The target is a putative transcriptional regulator from bacteria.

Target sequence: MTCTYDEMYLSDVQKNLGFFFQLLLHNMGLSPMESQNVFLDSIIPAQIENANPDFLCGKSGYELAMLALPHKDLSKVIEEAIQEPFYPQAEYWTGFVLAFCQWKNNIPFDRILKRYSLEHILQNYPLLHEADVTKIEQIIMEKVNEN

Starting minibinder sequence: MLTKLEKMLLKVSVEKMVNFLAKHGPEKRRKHIDHYQKKFSKYGDPGTVKEIIERMAYAENREELEALGEELLEVLQR

This is the structural model for those sequences.
């Protein structure tokens, strides 16, 4: 099994998707299904899946959000998000976990999210946020690989 | 002239580059220098931006990378 890209990029992609989904879910107040569709309908999944360095270590999660929502003015919400004290929240954790699962298993994001939605990942936060990310990945992928 | 949002995003982007470069030695850094030089040269004097980023490839520790990142931010603000 080959990971999607060199592990040297993993922490950056985890942070990118963490900030991306925190912006959408927390700062913008989008529902998990809305946020999932914004992500999946954008060019971002394919660029990460194809290991484009600009989408791995070049662009920030906020720049990714601007690409995903090109017709919405995100200036105010991004300014507020950047100015907030850093605090890891369930929304950030959700993007962080999703990035790990996709990287580890080298499968399309939509294959993961069709079988284990963004909302399901988010709902695991209260019980699983202190667990090793490999444990959470195993739980998710058991469901994704279920016949 | 850069908007408030653009200045804030440039600060985030420079910090991301510093964090990325700090994790890797000179060989891996040099593979990405052209990418970062291209990205940031559109916001400042291209020769100066490229020179600062080239020095980052040779920085010996995170403190030096952070200082070069601050120097870069000053050049990017016109």
């Amino acid at each position: 099994m080959t990971c999607t890209y060199d592990e040297m990029y993993l922490s950056d992609v985890q942070k990118n998707l963490g900030f991306f989904f925190q912006l959408l879910l927390h700062n913008m107040g989008l529902s998990p299904m809305e946020s999932q569709n914004v992500f999946l309908d954008s060019i971002i999944p394919a660029q990460i899946e194809n290991a484009n360095p600009d989408f791995l270590c070049g662009k920030s999660g906020y720049e990714l959000a601007m690409l995903a929502l090109p017709h919405k003015d995100l200036s105010k919400v991004i300014e507020e998000a950047i100015q907030e004290p850093f605090y890891p929240q369930a929304e950030y954790w959700t993007g962080f976990v999703l990035a790990f699962c996709q990287w580890k298993n080298n499968i399309p994001f939509d294959r993961i999210l069709k079988r284990y939605s963004l909302e399901h990942i988010l709902q695991n936060y209260p019980l699983l946020h202190e667990a090793d990310v490999t444990k959470i990945e195993q739980i998710i992928m058991e469901k994704v690989n279920e016949n | 002239m850069l908007t408030k949002l653009e200045k804030m995003l440039l600060k985030v982007s420079v910090e991301k580059m510093v964090n990325f470069l700090a994790k890797h030695g000179p060989e891996k850094r040099r593979k990405h220098i052209d990418h970062y030089q291209k990205k940031f040269s559109k916001y400042g004097d291209p020769g100066t931006v490229k020179e600062i980023i080239e020095r980052m490839a040779y920085a010996e520790n995170r403190e030096e990378l952070e200082a070069l990142g601050e120097e870069l931010l000053e050049v990017l603000q016109r």

All structures and binding outcomes here are computed predictions, not laboratory measurements.

## Candidate 1

Does a binder with V12M and F20Y hold the target more tightly than the starting design, our initial baseline?

Prediction: Seemingly not; its grip loosens greatly. In the binder's first helix, V12 rests against target I82, and F20 against target M8, Y9 and C57. The variant cannot be placed reliably on the target. Methionine's length or tyrosine's hydroxyl may fit these largely nonpolar sites poorly.

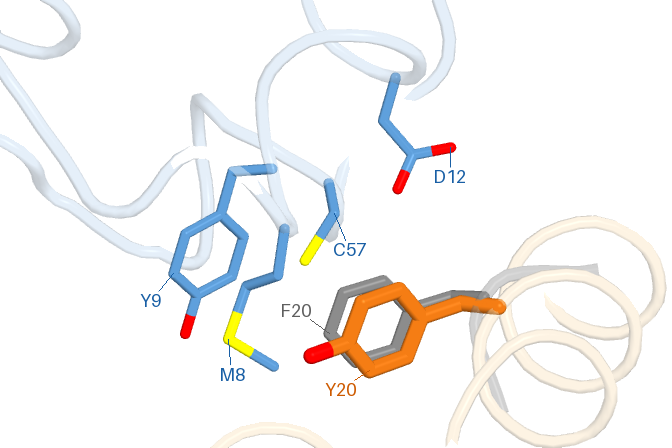
Binder edit F20Y beside target M8, Y9, D12 and C57, with the old side chain gray, the new one orange and target residues blue. Only one of the repeated predictions is pictured each time, with dashes for its possible hydrogen bonds; a bond that most other predictions lack is treated as absent in the text.

## Candidate 2

L5M with F20H: keep or toss, binding-wise?

Prediction: Toss; binding worsens sharply. Binder L5, early in the first helix, touches target S75 and I78 in the baseline, but no convincing complex emerges after the edits. A polar histidine may replace phenylalanine poorly, though the flexible methionine could also be responsible.

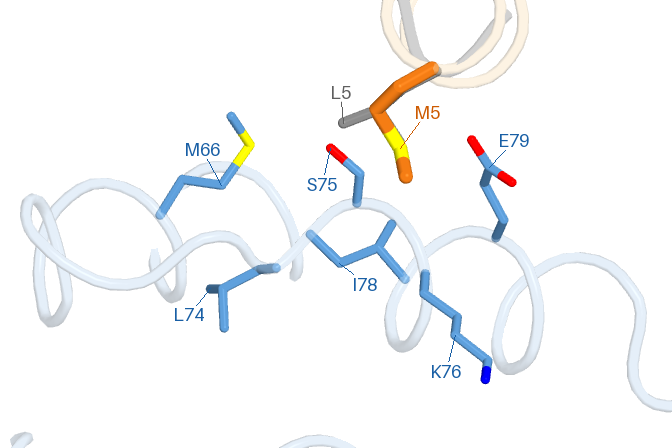
Binder edit L5M, laid onto the baseline's pose, near target M66, S75, I78 and E79.

## Candidate 3

Is complex formation favored or disfavored by K23R and Q77F?

Prediction: Favored, and both edits enter the baseline. At the end of the binder's first helix, R23 keeps lysine's hydrogen bond to target S11 and salt bridge to target D12, while approaching the like-charged target K15. Binder position 77, in the fourth helix, has no lasting target contact before or after. These contacts do not explain the gain.

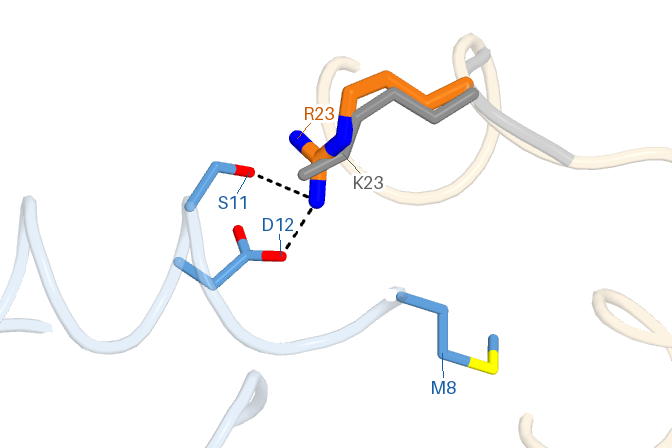
Binder edit K23R beside target M8, S11 and D12.

## Candidate 4

Would F20L, H32L and H35M hurt how this binder sticks to the target?

Prediction: No, they should help, actually, and all three carry forward. Binder L20 keeps target C57 but gives up target M8 and Y9. In the binder's second helix, L32 still covers that pair, without histidine's hydrogen bond to target Y9. Binder M35 retains target D54 and G58 and adds C57. This patch may prefer nonpolar side chains to histidines, although no edit can be credited alone.

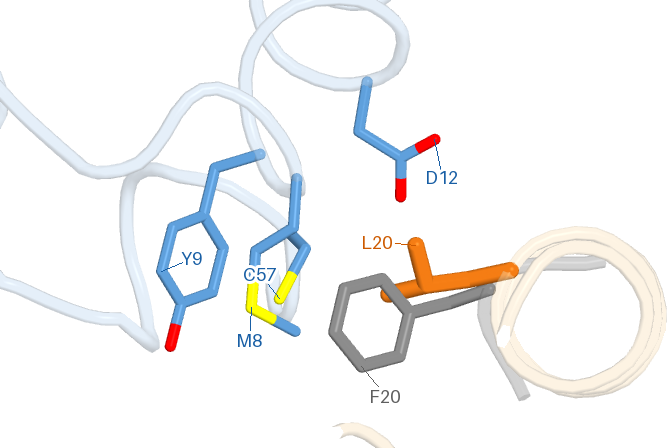
Binder edit F20L beside target M8, Y9, D12 and C57.

## Candidate 5

Does the variant with L9R and L20I hold on more tightly?

Prediction: Seemingly not; its grip is far weaker. In the baseline's first helix, L9 lies against target Y62 and E63, and L20 against target C57. The variant has no dependable bound position. Arginine might seem a match for target E63, but burying its charge could be costly, and isoleucine's branch near the backbone may also disturb packing.

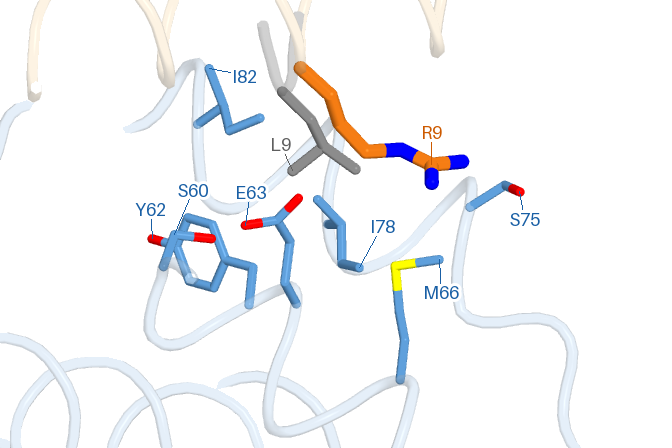
Binder edit L9R near target Y62, E63, M66 and I78.

## Candidate 6

V12T with R23A: keep or toss?

Prediction: Toss; binding falls steeply. Binder T12 loses valine's contact with target I82, and binder A23 cannot replace arginine's salt bridge to target D12. Binder K4 and K16 also lose their bridges to target E79 and D12. Giving up both hydrophobic packing and charge pairing probably outweighs the contacts gained elsewhere.

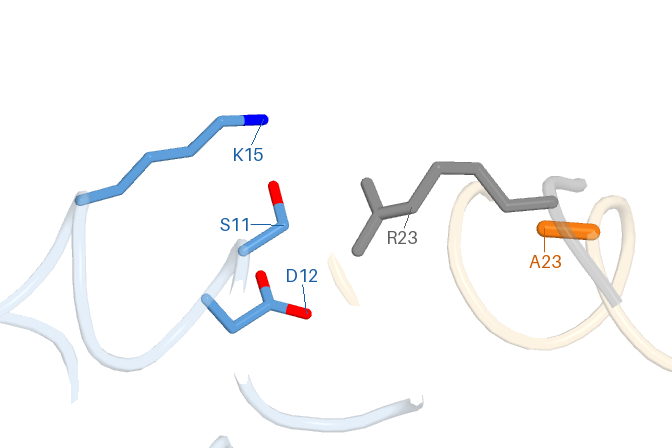
Binder edit R23A beside target S11, D12 and K15.

## Candidate 7

Do H24Y, K31R and M35R favor or disfavor complex formation?

Prediction: Formation is strongly disfavored. In the binder's second helix, R31 and R35 gain salt bridges to target D6 and D54. However, binder loop residue Y24 only grazes target M8, where histidine sits snugly, and binder L20 and R23 lose target C57 and D12. The new charge pairs may come at the expense of the first helix's fit.

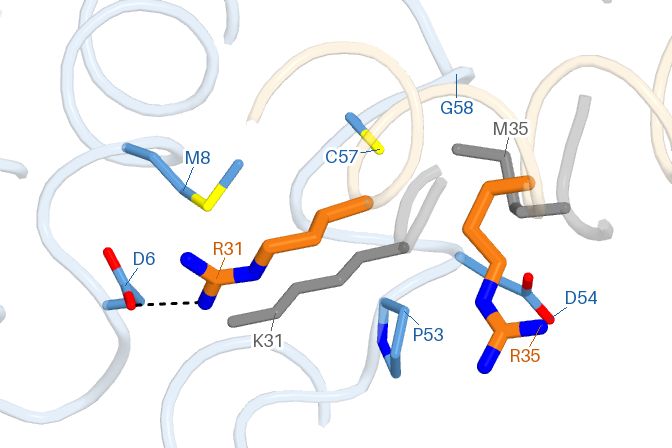
Binder edits M35R and K31R near target D6, M8, P53, D54 and C57.

## Candidate 8

Would L5R and K31G hurt the binder's hold?

Prediction: Yes, they are expected to hurt badly. Baseline L5 nestles among target M66, S75 and I78, while binder K31 only skims target D6 and M8. The variant's placement is uncertain. A charge may be unwelcome in leucine's greasy site, and glycine may destabilize the second helix.

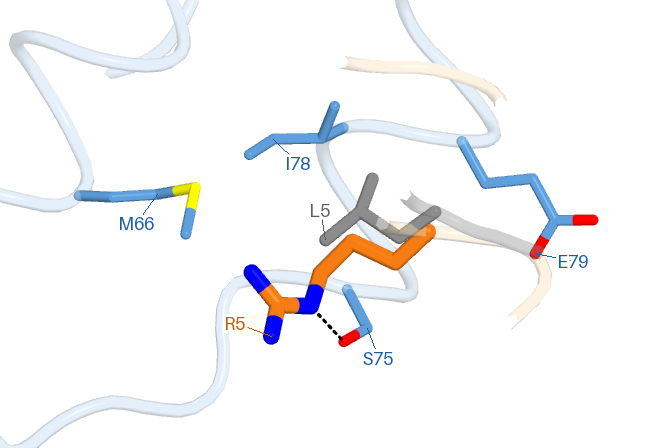
Binder edit L5R beside target M66, S75, I78 and E79.

## Candidate 9

Does the variant with H24G and K28M grip the target more tightly?

Prediction: Seemingly not; its grip stays similar, and the baseline stands. Binder G24 gives up most of histidine's contact with target M8. Binder M28, in the second helix, keeps lysine's contact with that methionine and also reaches target Y9. The gains and losses may roughly cancel.

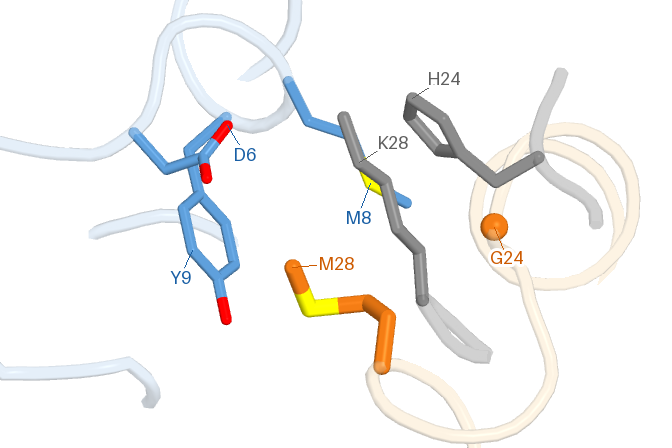
Binder edits K28M and H24G near target D6, M8 and Y9.

## Candidate 10

S13A with K28G: keep or toss, as far as binding goes?

Prediction: Toss; binding worsens. In the binder's first helix, A13 lacks the hydroxyl that lets serine hydrogen-bond to target E63. Binder G28 has no side chain to lay against target M8 as lysine does. Either loss could matter, as could glycine's flexibility within a helix.

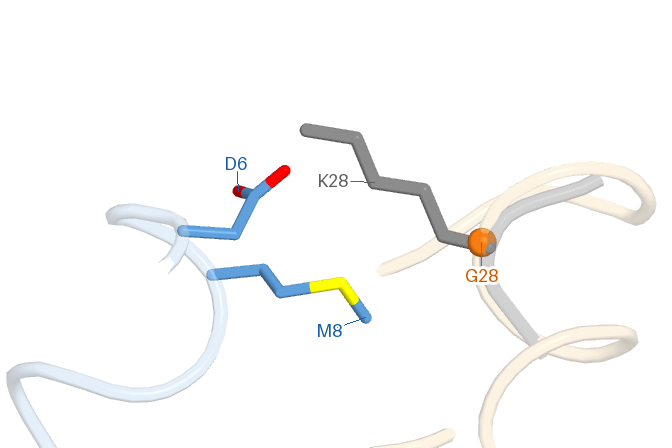
Binder edit K28G beside target D6 and M8.

## Candidate 11

Is the complex favored or disfavored by L5V and S13T?

Prediction: Disfavored. Binder V5 still meets target S75 and I78 but no longer reaches M66, while binder T13 preserves the hydrogen bond to target E63. Valine's shorter reach is a plausible cause, though both new residues branch near the backbone, which tends to suit helices less well.

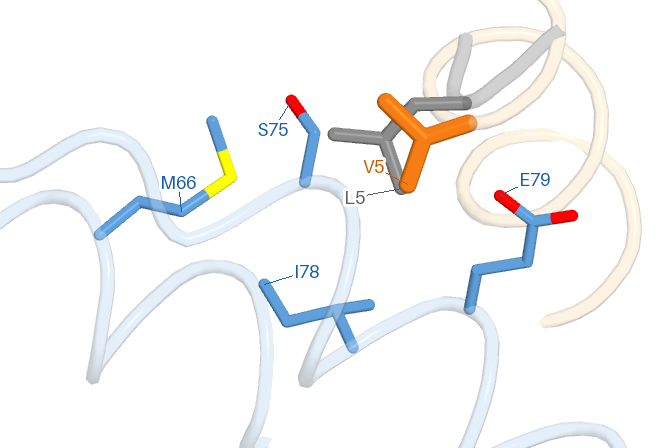
Binder edit L5V beside target M66, S75, I78 and E79.

## Candidate 12

Would L5A and K39A hurt how the binder sticks?

Prediction: Yes, severely. In the baseline's second helix, K39 hydrogen-bonds to the backbone of target G58 and pairs with target E63. An alanine side chain can do neither, nor is it likely to fill leucine's place among target M66, S75 and I78. No trustworthy bound arrangement emerges to show which loss matters more.

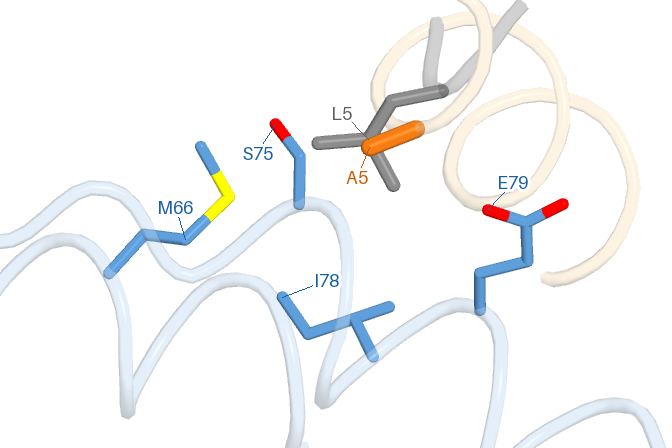
Binder edit L5A beside target M66, S75, I78 and E79.

## Candidate 13

Does the variant with L21F and P26V hold the target more firmly?

Prediction: Seemingly yes, and it becomes the baseline. Binder positions 21 and 26, in the first and second helices, make no persistent target contact before or after. Nearby, binder L32 trades target M8 for C57, while binder M35 and Y36 loosen their contacts with that cysteine. The contacts leave the gain unexplained; a change in the binder's own packing is one possibility.

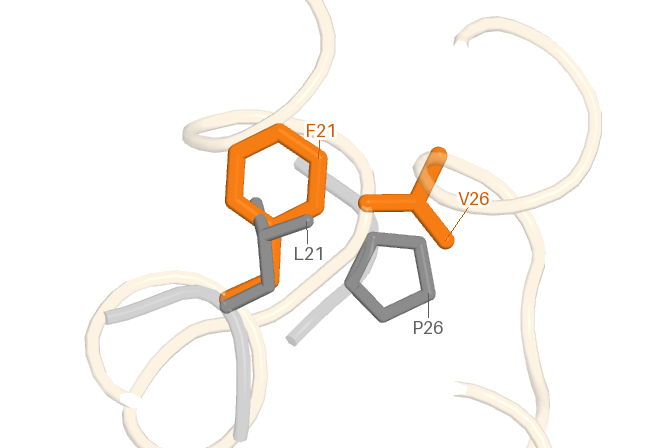
Binder edits L21F and P26V, with no target residue close enough to draw.

## Candidate 14

L5I with Y36L: keep or toss?

Prediction: Toss; binding weakens. Binder I5 keeps target S75 and I78 but loses M66. In the binder's second helix, Y36 brushes target C57 and G58, whereas L36 makes no consistent contact. Isoleucine is the same size as leucine, so shape may matter at position 5, though losing the tyrosine could contribute.

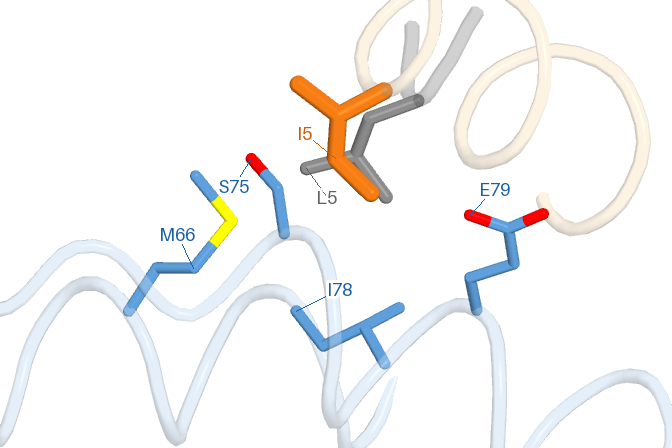
Binder edit L5I beside target M66, S75, I78 and E79.

## Candidate 15

Is complex formation favored or disfavored by L5Y and M35T?

Prediction: Disfavored. Despite its bulk, binder Y5 also misses target M66 while retaining S75 and I78. Binder T35 only skims target D54 and G58, which methionine lies against. The ring may be a poor shape for its site, and threonine too short for its own.

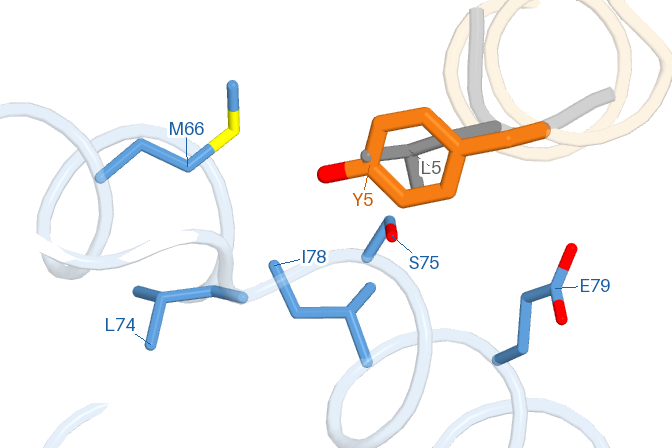
Binder edit L5Y near target M66, L74, S75 and I78.

## Candidate 16

Would Y36H and K39R hurt the binder's attachment?

Prediction: Yes, they are expected to hurt. Binder H36, like the tyrosine, makes only glancing contact with target C57. Binder R39 keeps the salt bridge to target E63 and adds one to D54, but loses the hydrogen bond to target G58 and approaches the positive target K59. Those costs may outweigh the added attraction.

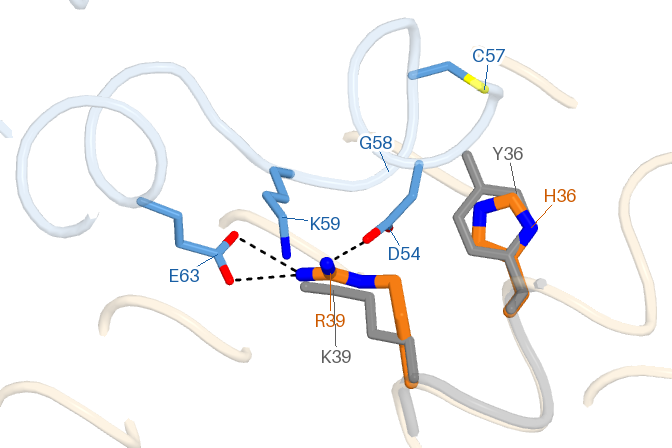
Binder edits K39R and Y36H near target D54, C57, G58, K59 and E63.

## Candidate 17

Does the variant with M35I and Y36L hold on more tightly?

Prediction: Seemingly not; its grip loosens. Binder position 35 shifts from target D54 and G58 to P53 and C57, while binder L36 stays at the margin. Farther away, binder S13 loses its hydrogen bond to target E63, and binder R23 its salt bridge to target D12. This suggests that second-helix edits can alter how the first helix sits.

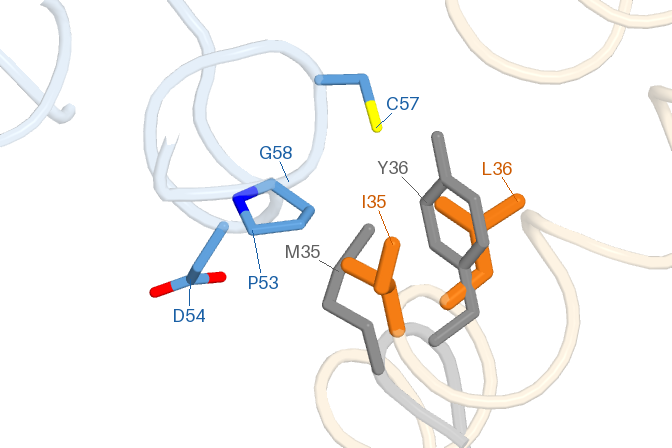
Binder edits M35I and Y36L near target P53, D54, C57 and G58.

## Candidate 18

L5S with Y36R: keep or toss, binding-wise?

Prediction: Toss; binding worsens greatly. The baseline has L5 against target M66, S75 and I78, and Y36 at the edge of target C57 and G58, but the variant finds no well-defined seat. Small, polar serine probably cannot replace leucine's packing, and arginine's added charge may also interfere.

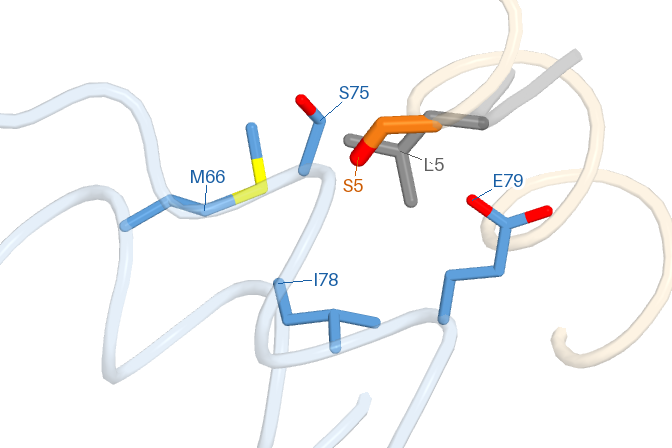
Binder edit L5S beside target M66, S75, I78 and E79.

## What the predictions favor

The best design is candidate 13, which carries F20L, L21F, K23R, P26V, H32L, H35M and Q77F. It is predicted to bind far better than the starting design, with a confidently modelled interface.

Final sequence: MLTKLEKMLLKVSVEKMVNLFARHGVEKRRKLIDMYQKKFSKYGDPGTVKEIIERMAYAENREELEALGEELLEVLFR

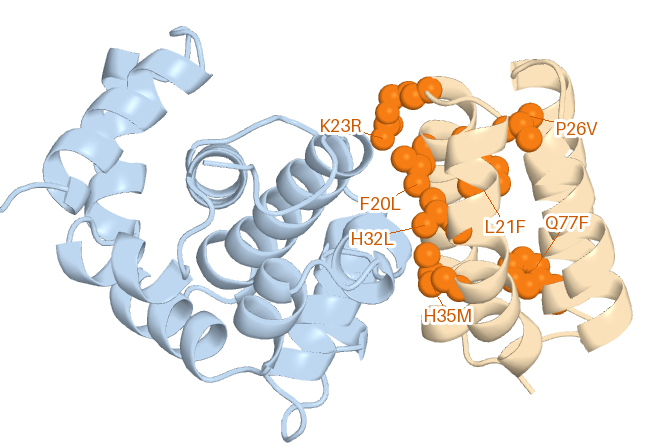
The whole final complex, with the target pale blue, the binder pale orange and side chains that differ from the start as orange spheres.

Along the binder's first helix, the predictions favor hydrophobic L5, M8, L9 and V12 facing the target surface around Y62, M66, I78 and I82, with binder L20 against target C57. Polar partners complete this face: binder S13 hydrogen-bonds to target E63, binder K16 to target N16, and positive binder R23 pairs with target D12.

In the loop and second helix, the predictions favor covering target M8, as binder H24 and K28 do, although glycine and methionine there are tolerated together. They also favor nonpolar binder L32 against target Y9 and C57, long, uncharged binder M35 against target D54 and G58, and binder K39 linking target G58 and E63. Binder F21, V26 and F77 accompany gains without steadily touching the target.

The predictions argue against replacing binder L5 or the lightly contacting Y36, placing polar or charged residues at binder positions 9 and 12, and adding salt bridges at the cost of existing contacts. Tyrosine, histidine and isoleucine at binder position 20 also appear only in much poorer candidates. Because every candidate combines edits, these preferences are inferences about individual positions.